# Binder swaps at a greasy, acid-edged site on a Campylobacter beta-lactamase

## The site and the starting binder

The target was a Campylobacter protein annotated as a beta-lactamase, the enzyme family known for breaking down penicillin-type antibiotics. Its site poses a mixed chemical problem. Much of the surface is greasy and aromatic, with I40, Y41, F70, Y92, F102, Y105 and L109 among the exposed residues, and this calls for nonpolar side chains. Scattered through it are groups that cannot simply be covered with grease: the acids D38, E112, D115 and E139, the polar T37, S67 and N73, and the imidazole of H66. A binder has to fill the nonpolar parts while giving the polar and charged ones suitable partners.

Target sequence: MKKVILILFCILFSWGKNLDTTKLENECALNNVESCTDLIYIYLDRNERDKMSAMANKACELGSPHSCLFLGNIYLQKDTLAQEKEEGLRLYNKACELKNAFACYTLALIYETGDAGVLQDKNRAKNYCKKACELDLEEACSMLKNF

The starting binder was an 83-residue minibinder of three helices. Helix 3 made most of the contacts, and helices 1 and 2 added nonpolar support at the sides.

Starting binder sequence: DFMEAIEEAYDALEEIFPDDEEFLELAYEAIKEELEKRFKGRKDDDDDDDDDDGFSGDELFWMYNMMRQIAFILELRKKLRQR

Computed backbone of the complex, before any changes:
């Protein structure tokens, strides 16, 4: 509890509010993926949503599955437009292709339930479930048995 | 030490969500996978790293992102169980 609460409070209490971002920005401009993802958190913490989204997009293009997933979650929020939900699903698929097992598993669940503005599609759900199982996610392997 | 770090993180999560077995199972797998990547990628200093204040921005971003992802997964699994 105390350690996890401290982790959550560190996220909420802006570890990065006073950091000079110049070094990280220069490193990210040189395509250092970790520097780009550091900046996502710093800009998120500062509530600089446009800068945060720009860094997440760049990190996703550089092959960060966590950054693709993060952007996908923003687009899949309940009150987004159908066109935005389509983009969120595309970003989830990119994260899955970049070997993020949780992204693959989440897509399997989305198509099995018909959530996020898609029609239920059991064939797509099975295919994403296979991908997640191949990435050693036990929960996906268990789900695959039910197809 | 690596396994000790996994157990410490898991114990902390179990203290917050003591009866949420599904969340803890997914969290354990996520923590284990991420620590394996970071251990593999480090040169492995001894325990005398005095510029290590805990978590980098990248690590905090990963934790935030994974907690949100697990919550979404559990919401979807709940919908499957209700059909």
């Amino acid at each position: 509890m105390k350690k996890v609460i401290l982790i959550l409070f560190c996220i909420l209490f802006s570890w990065g509010k006073n950091l000079d971002t110049t070094k990280l920005e220069n490193e990210c401009a040189l395509n250092n993926v970790e520097s780009c993802t550091d900046l996502i958190y710093i800009y998120l913490d500062r509530n600089e949503r446009d800068k945060m989204s720009a860094m997440a997009n760049k990190a996703c293009e550089l092959g960060s599955p966590h950054s693709c997933l993060f952007l996908g979650n923003i687009y899949l929020q309940k009150d987004t437009l159908a066109q935005e939900k389509e983009e969120g699903l595309r970003l989830y698929n990119k994260a899955c292709e970049l070997k993020n097992a949780f992204a693959c598993y989440t897509l399997a669940l989305i198509y099995e339930t018909g959530d996020a503005g898609v029609l239920q599609d059991k064939n797509r759900a099975k295919n994403y479930c296979k991908k997640a199982c191949e990435l050693d996610l036990e929960e996906a392997c268990s789900m695959l048995k039910n197809f | 030490d690596f396994m000790e770090a996994i157990e410490e993180a898991y114990d902390a999560l179990e203290e917050i969500f003591p009866d949420d077995e599904e969340f803890l199972e997914l969290a354990y797998e996520a923590i284990k996978e991420e620590l394996e990547k970071r251990f593999k990628g480090r040169k492995d200093d001894d325990d005398d790293d005095d510029d290590d204040d805990g978590f980098s921005g990248d690590e905090l971003f990963w934790m935030y992102n994974m907690m949100r992802q697990i919550a979404f997964i559990l919401e979807l699994r709940k919908k499957l169980r209700q059909r």

Both the complexes and the effects of each swap on binding were predicted by computer, from modelled interfaces; nothing was measured. Each step below was compared with the reference, meaning the best design up to that point.

## Step 1: G57M

G57M, at the start of binder helix 3, was computed to be neutral, and the reference stayed as it was. Glycine had only grazed the target's W15, D38 and Y41. Methionine packed against L12 and W15, but the neighbouring binder residue D58 lost its hydrogen bonds to T37 and D38. The new nonpolar contact may have been offset by the lost polar ones.

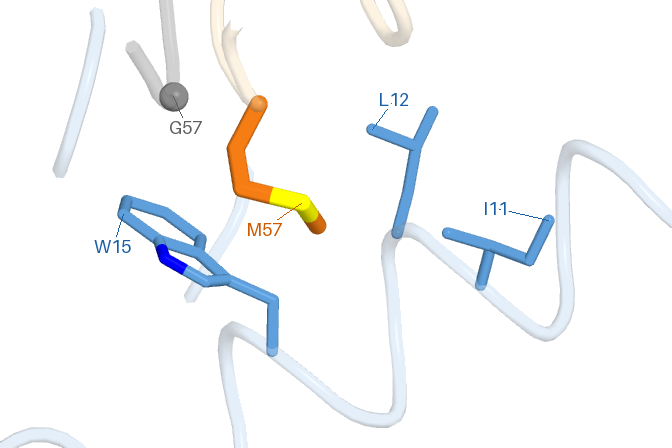
G57M, with the old binder laid onto the new pose: old side chain gray, new one orange, and the target's I11, L12 and W15 blue. Only one of the repeated predictions is pictured each time, with dashes for its possible hydrogen bonds; the description keeps to bonds found in a majority of the models.

## Step 2: K37R and F55G

K37R, in helix 2, and F55G, in the loop before helix 3, were together predicted to be harmless but no improvement, so the reference was kept. K37 had no steady contact, and R37 only grazed the target's H66. At position 55, both phenylalanine and glycine touched W15 lightly. With so little contact at either position, a small effect is unsurprising, although binder W62 also lost its hydrogen bond to H66.

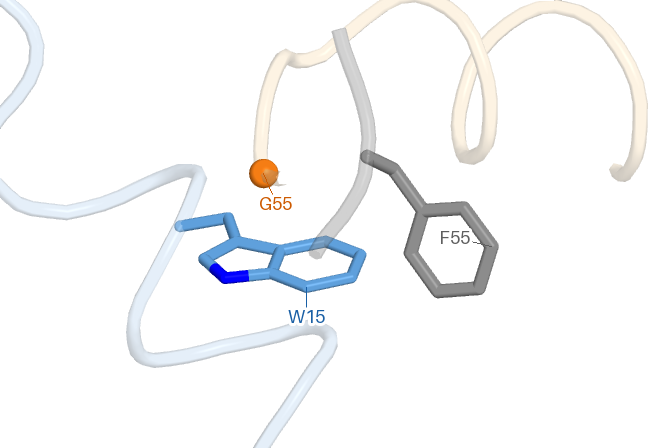
F55G, with the old binder laid onto the new pose and the target's W15 drawn.

## Step 3: W62Y

W62Y, in the middle of helix 3, outperformed the reference in silico and became the new reference. Tryptophan had packed on the target's H66 and hydrogen-bonded to it. Tyrosine kept the packing without that hydrogen bond. The likely reading is that a smaller aromatic ring was enough for H66; the contacts do not show where the gain came from.

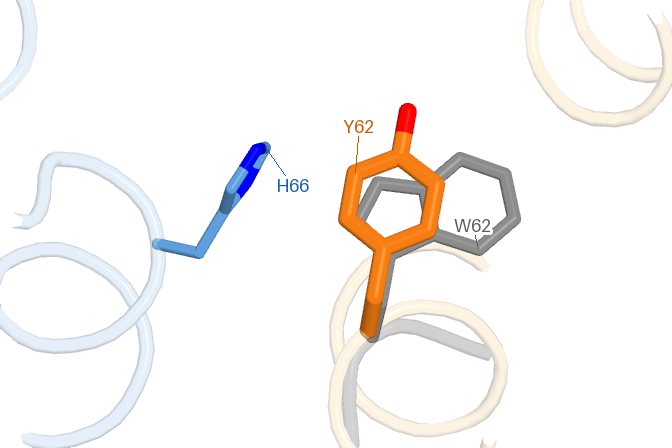
W62Y beside the target's H66.

## Step 4: F2H and F23M

F2H, near the start of helix 1, and F23M, in helix 2, were together predicted to bind more weakly, and the reference was retained. F2 had only grazed the target's S14, and H2 touched nothing steadily. F23 had packed on F102, Y105 and E139, whereas M23 kept only a light touch on E139. The loss of aromatic packing at position 23 is a plausible cause, but the two swaps were not separated.

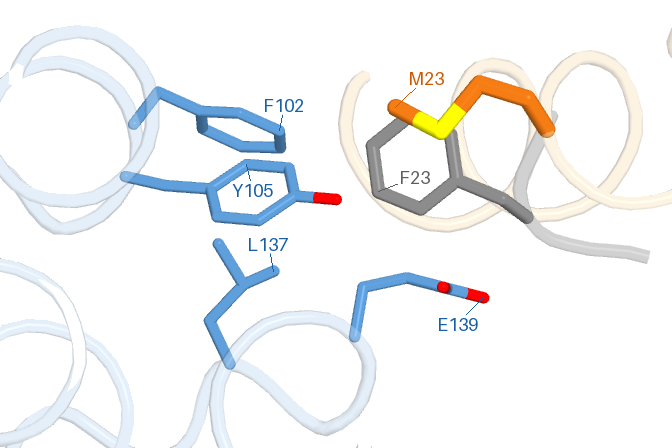
F23M, with the target's F102, Y105, L137 and E139 drawn.

## Step 5: R83E

R83E, at the binder's C-terminal end, was computed to be unfavorable and was not carried forward. Both side chains lay lightly against the target's E112, T113 and Q120. What changed was the charge: arginine is positive and suits a neighbouring acid, while glutamate sets a second negative charge near E112. That mismatch probably contributed.

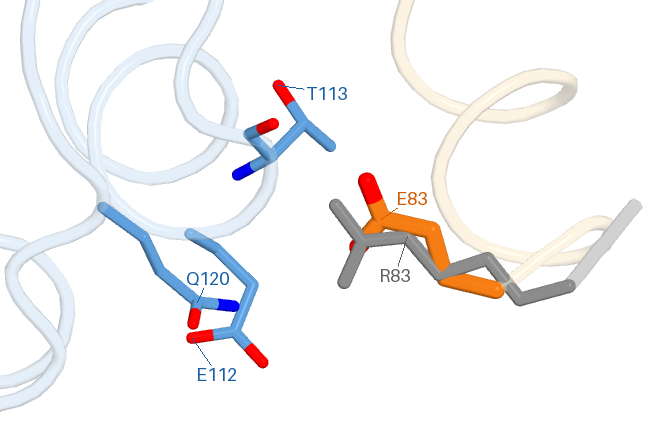
R83E, with the target's E112, T113 and Q120 drawn.

## Step 6: R77Y

R77Y, toward the end of helix 3, was expected to reduce affinity greatly, so the reference did not change. R77 had formed a salt bridge with the target's E139, hydrogen-bonded to Y105 and packed on L109. The model could not place the tyrosine variant reliably, so its contacts cannot be read. Tyrosine has no positive charge with which to answer E139, which may explain much of the loss.

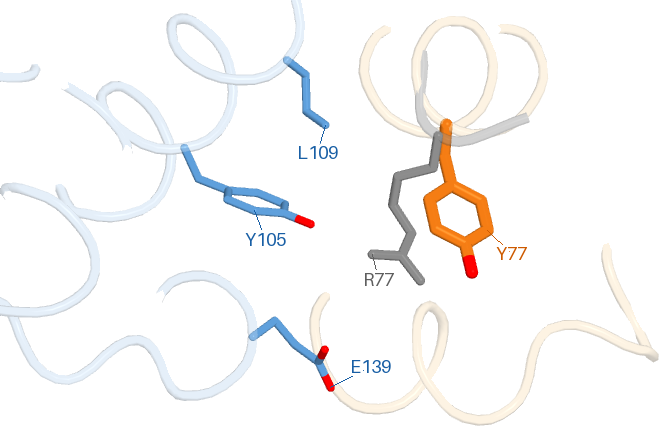
R77Y, with the target's Y105, L109 and E139 drawn.

## Step 7: E8R and F61D

E8R, in helix 1, and F61D, in helix 3, were together predicted to be very harmful, and the reference stood. E8 had packed on the target's I7. F61 had been buried among I40, H66, S67 and F70. No trustworthy arrangement was modelled for the pair, so neither new side chain can be described. A charged aspartate in a largely nonpolar pocket is the likelier problem, though E8R was not tested alone.

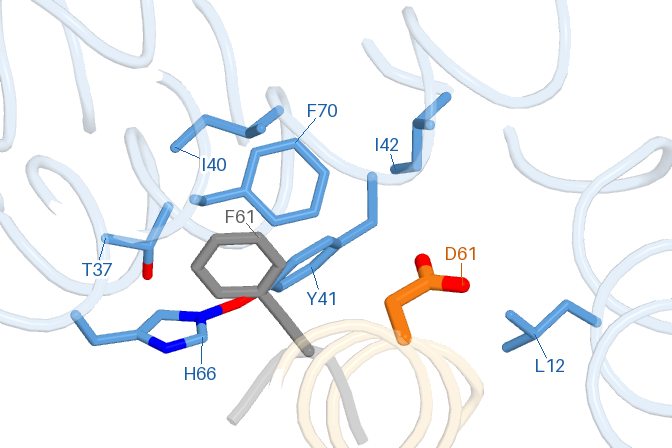
F61D, with the target's L12, T37, I40, Y41, I42, H66 and F70 drawn.

## Step 8: L76G

L76G, in helix 3, underperformed the reference in silico by a wide margin and was dropped. L76 had packed on the target's L109 and against D115. Glycine has no side chain to fill that space, and the modelled complex was too uncertain to show any replacement contact. The lost nonpolar bulk is the simplest explanation.

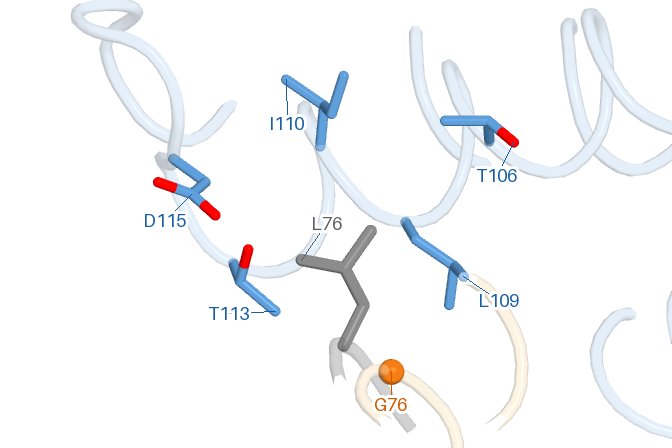
L76G, with the target's T106, L109, I110, T113 and D115 drawn.

## Step 9: N65S

N65S, in the middle of helix 3, was predicted to bind much more tightly and became the new reference. N65 had hydrogen-bonded to the backbone of the target's H66 and packed on F70. S65 kept the F70 packing, packed on H66 and hydrogen-bonded to it. Nearby, binder R68 gained a hydrogen bond to N73, and binder Y64 and F72 gained packing on L44 and L76. A smaller polar side chain may have let these neighbours settle more closely.

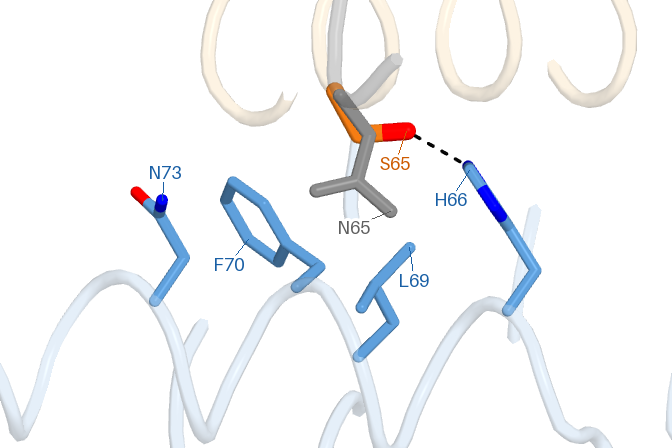
N65S, with the target's H66, L69, F70 and N73 drawn.

## Step 10: F61Y

F61Y, in helix 3, was computed to be strongly unfavorable, leaving the reference in place. F61 had packed on the target's I40, Y41, H66, S67 and F70. Tyrosine still packed on I40, H66 and F70, and also on T37, but lost Y41 and S67. Elsewhere, binder R68 lost its hydrogen bond to N73. The added hydroxyl probably fitted this mostly nonpolar pocket poorly.

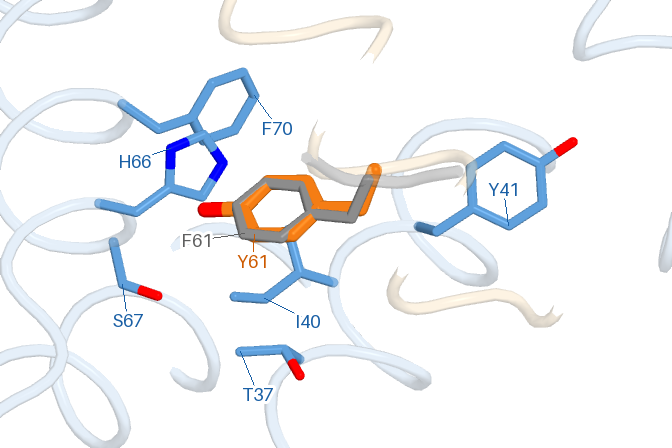
F61Y, with the target's T37, I40, Y41, H66, S67 and F70 drawn.

## Step 11: L26S and L80K

L26S, in helix 2, and L80K, near the end of helix 3, together were expected to enhance affinity, and the pair became the new reference. Neither L26 nor S26 had a steady target contact. L80 had packed on the target's E112 and T113, while K80 packed on T113 alone. A positive lysine is a reasonable match for this acidic edge, but no salt bridge was modelled, and the gain cannot be assigned to either swap.

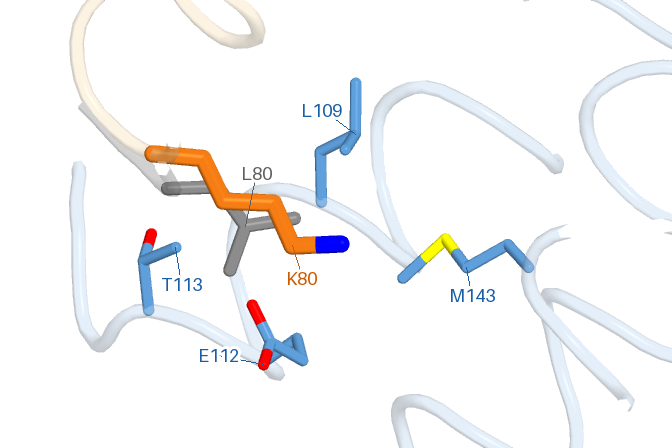
L80K, with the target's L109, E112, T113 and M143 drawn.

## Step 12: F2I and E75K

F2I, in helix 1, and E75K, in helix 3, together were predicted to be harmful, and the reference was kept. F2 had packed on the target's F13, and I2 had no steady contact. E75 had packed on M1 and hydrogen-bonded to its backbone; K75 gave that up for a light touch on D115. Both swaps removed contacts, so the loss cannot be divided between them.

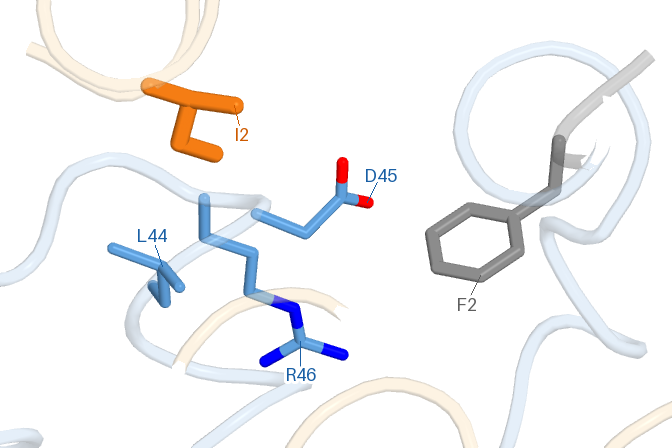
F2I, with the old binder laid onto the new pose and the target's L44, D45 and R46 drawn.

## Step 13: G57M

G57M, tried again on the updated reference, was now predicted to bind more weakly and was not adopted. G57 had made a backbone hydrogen bond to the target's D38. M57 packed widely, on W15, L19, D38, Y41 and I42, but that hydrogen bond was gone, and binder D58 now sat close to D38 with like charge. The added grease apparently did not repay the polar cost.

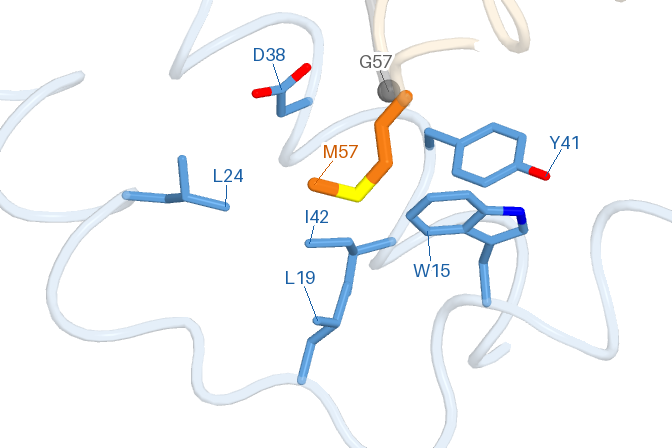
G57M, with the target's W15, L19, L24, D38, Y41 and I42 drawn.

## Step 14: L60M and F61Y

L60M and F61Y, side by side in helix 3, together underperformed the reference in silico, so it remained unchanged. M60 packed on the target's W15 and Y41, just as L60 had. Y61 gained a hydrogen bond to S67 and packing on T37 but lost Y41. As F61Y had also done badly alone, the tyrosine is the likelier cause; even with a polar partner, its hydroxyl seemed a poor trade here.

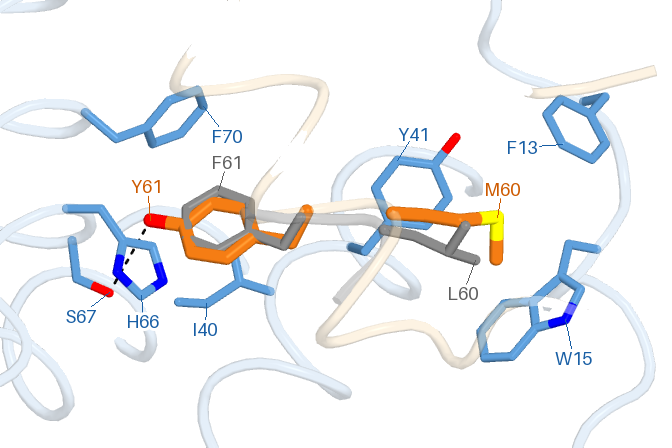
L60M and F61Y, with the target's F13, W15, I40, Y41, H66, S67 and F70 drawn.

## Step 15: F23H and F55L

F23H, in helix 2, and F55L, in the loop before helix 3, were together expected to reduce affinity sharply, and the reference held. F23 had packed on the target's F102, Y105 and E139; H23 had no steady contact. F55 had made a backbone hydrogen bond to W15, which was absent with L55. The more polar histidine may suit this greasy patch badly, but the contribution of F55L is unknown.

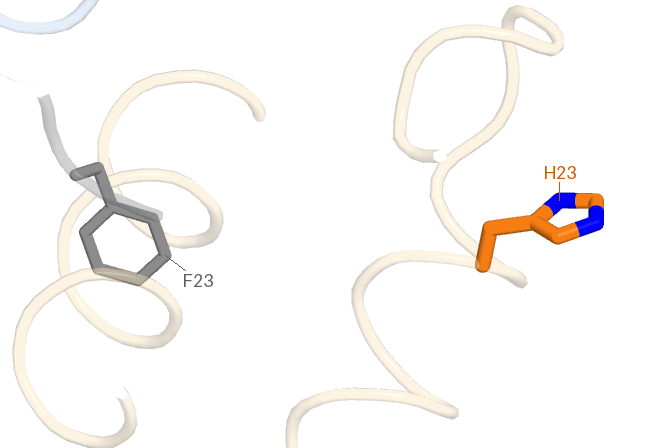
F23H, with the old binder laid onto the new pose; no target residue is close enough to be drawn.

## Step 16: G54Q and F72R

G54Q, in the loop, and F72R, in helix 3, were together computed to be neutral, and the reference was not replaced. Q54 merely grazed the target's W15. F72 had packed on M1, L76, Y92 and T106, while R72 formed a salt bridge with D115 instead. Charge pairing may have made up for the lost aromatic packing.

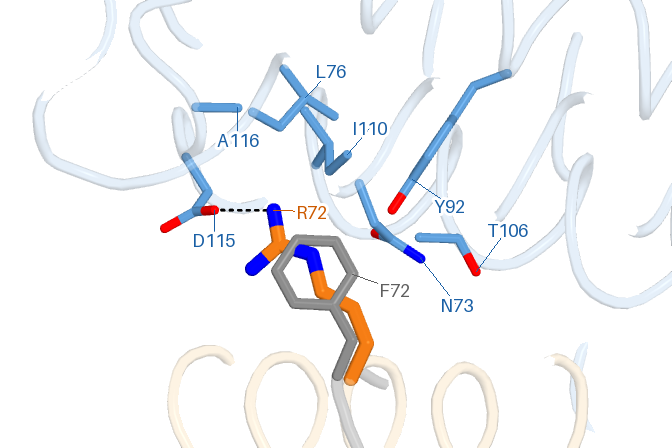
F72R, with the target's N73, L76, Y92, T106, I110, D115 and A116 drawn.

## Step 17: A30R

A30R, in helix 2, was predicted to be harmless without being better, and the reference was left alone. A30 had no steady contact in the reference. R30 packed on the target's F102 and hydrogen-bonded to the backbone of L135 and D136. These contacts brought no predicted gain, and the modelled interface does not show why.

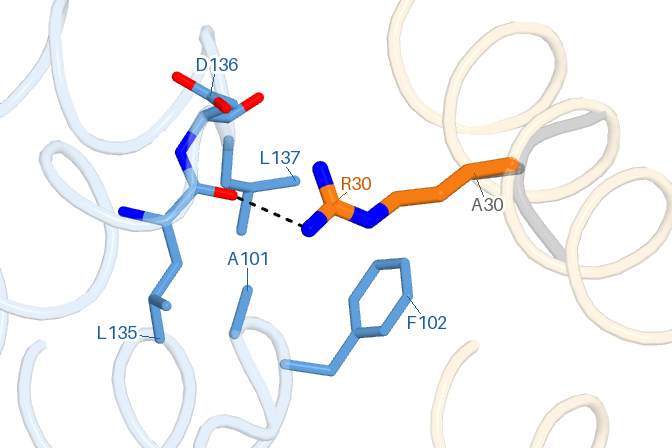
A30R, with the target's A101, F102, L135, D136 and L137 drawn.

## The final design

The best design was the reference set at step 11, carrying W62Y, N65S, L26S and L80K. It was predicted to bind far more tightly than the starting binder, through a confidently modelled interface.

Final binder sequence: DFMEAIEEAYDALEEIFPDDEEFLESAYEAIKEELEKRFKGRKDDDDDDDDDDGFSGDELFYMYSMMRQIAFILELRKKKRQR

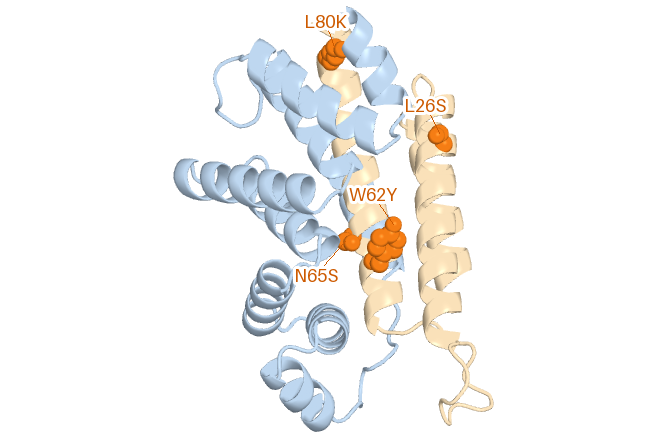
The whole final complex, with the target pale blue, the binder pale orange, and the side chains that differ from the start shown as orange spheres.

## What this target wants from a binder

The predictions favor a helix 3 that is nonpolar at its core and charged only where the target offers a partner. Position 61 is the clearest case: phenylalanine fits among the target's I40, Y41, H66, S67 and F70, tyrosine did worse both times, and the pair containing aspartate did much worse. Position 76 needs nonpolar bulk against L109; glycine was very harmful there.

Beside H66 and F70, the predictions favor moderate size: tyrosine over tryptophan at 62, and serine over asparagine at 65. Serine's hydrogen bond to H66 was not kept in every later model, so its packing on F70 is the steadier feature.

At the acidic edge, positive charge is favored. R77 pairs with E139 and Y105, K79 pairs with D115, and R83 lies near E112, where glutamate was unfavorable. Lysine at 80 fits this pattern, but was tested only alongside L26S. Position 72 tolerated arginine in place of phenylalanine, in a pair.

In helix 2, F23 appears to want to stay aromatic and nonpolar against F102 and Y105, though both of its replacements came with a second swap. The evidence for keeping F2 and E75 is similarly shared.

Finally, more contact did not always mean better predicted binding. Methionine at 57 added packing but disturbed the polar contacts around D38, and was neutral at first and unfavorable later. The predictions favor keeping glycine there, and avoiding new grease that costs an existing hydrogen bond, negative charge near the target's acids, and polar groups in the pocket around F61.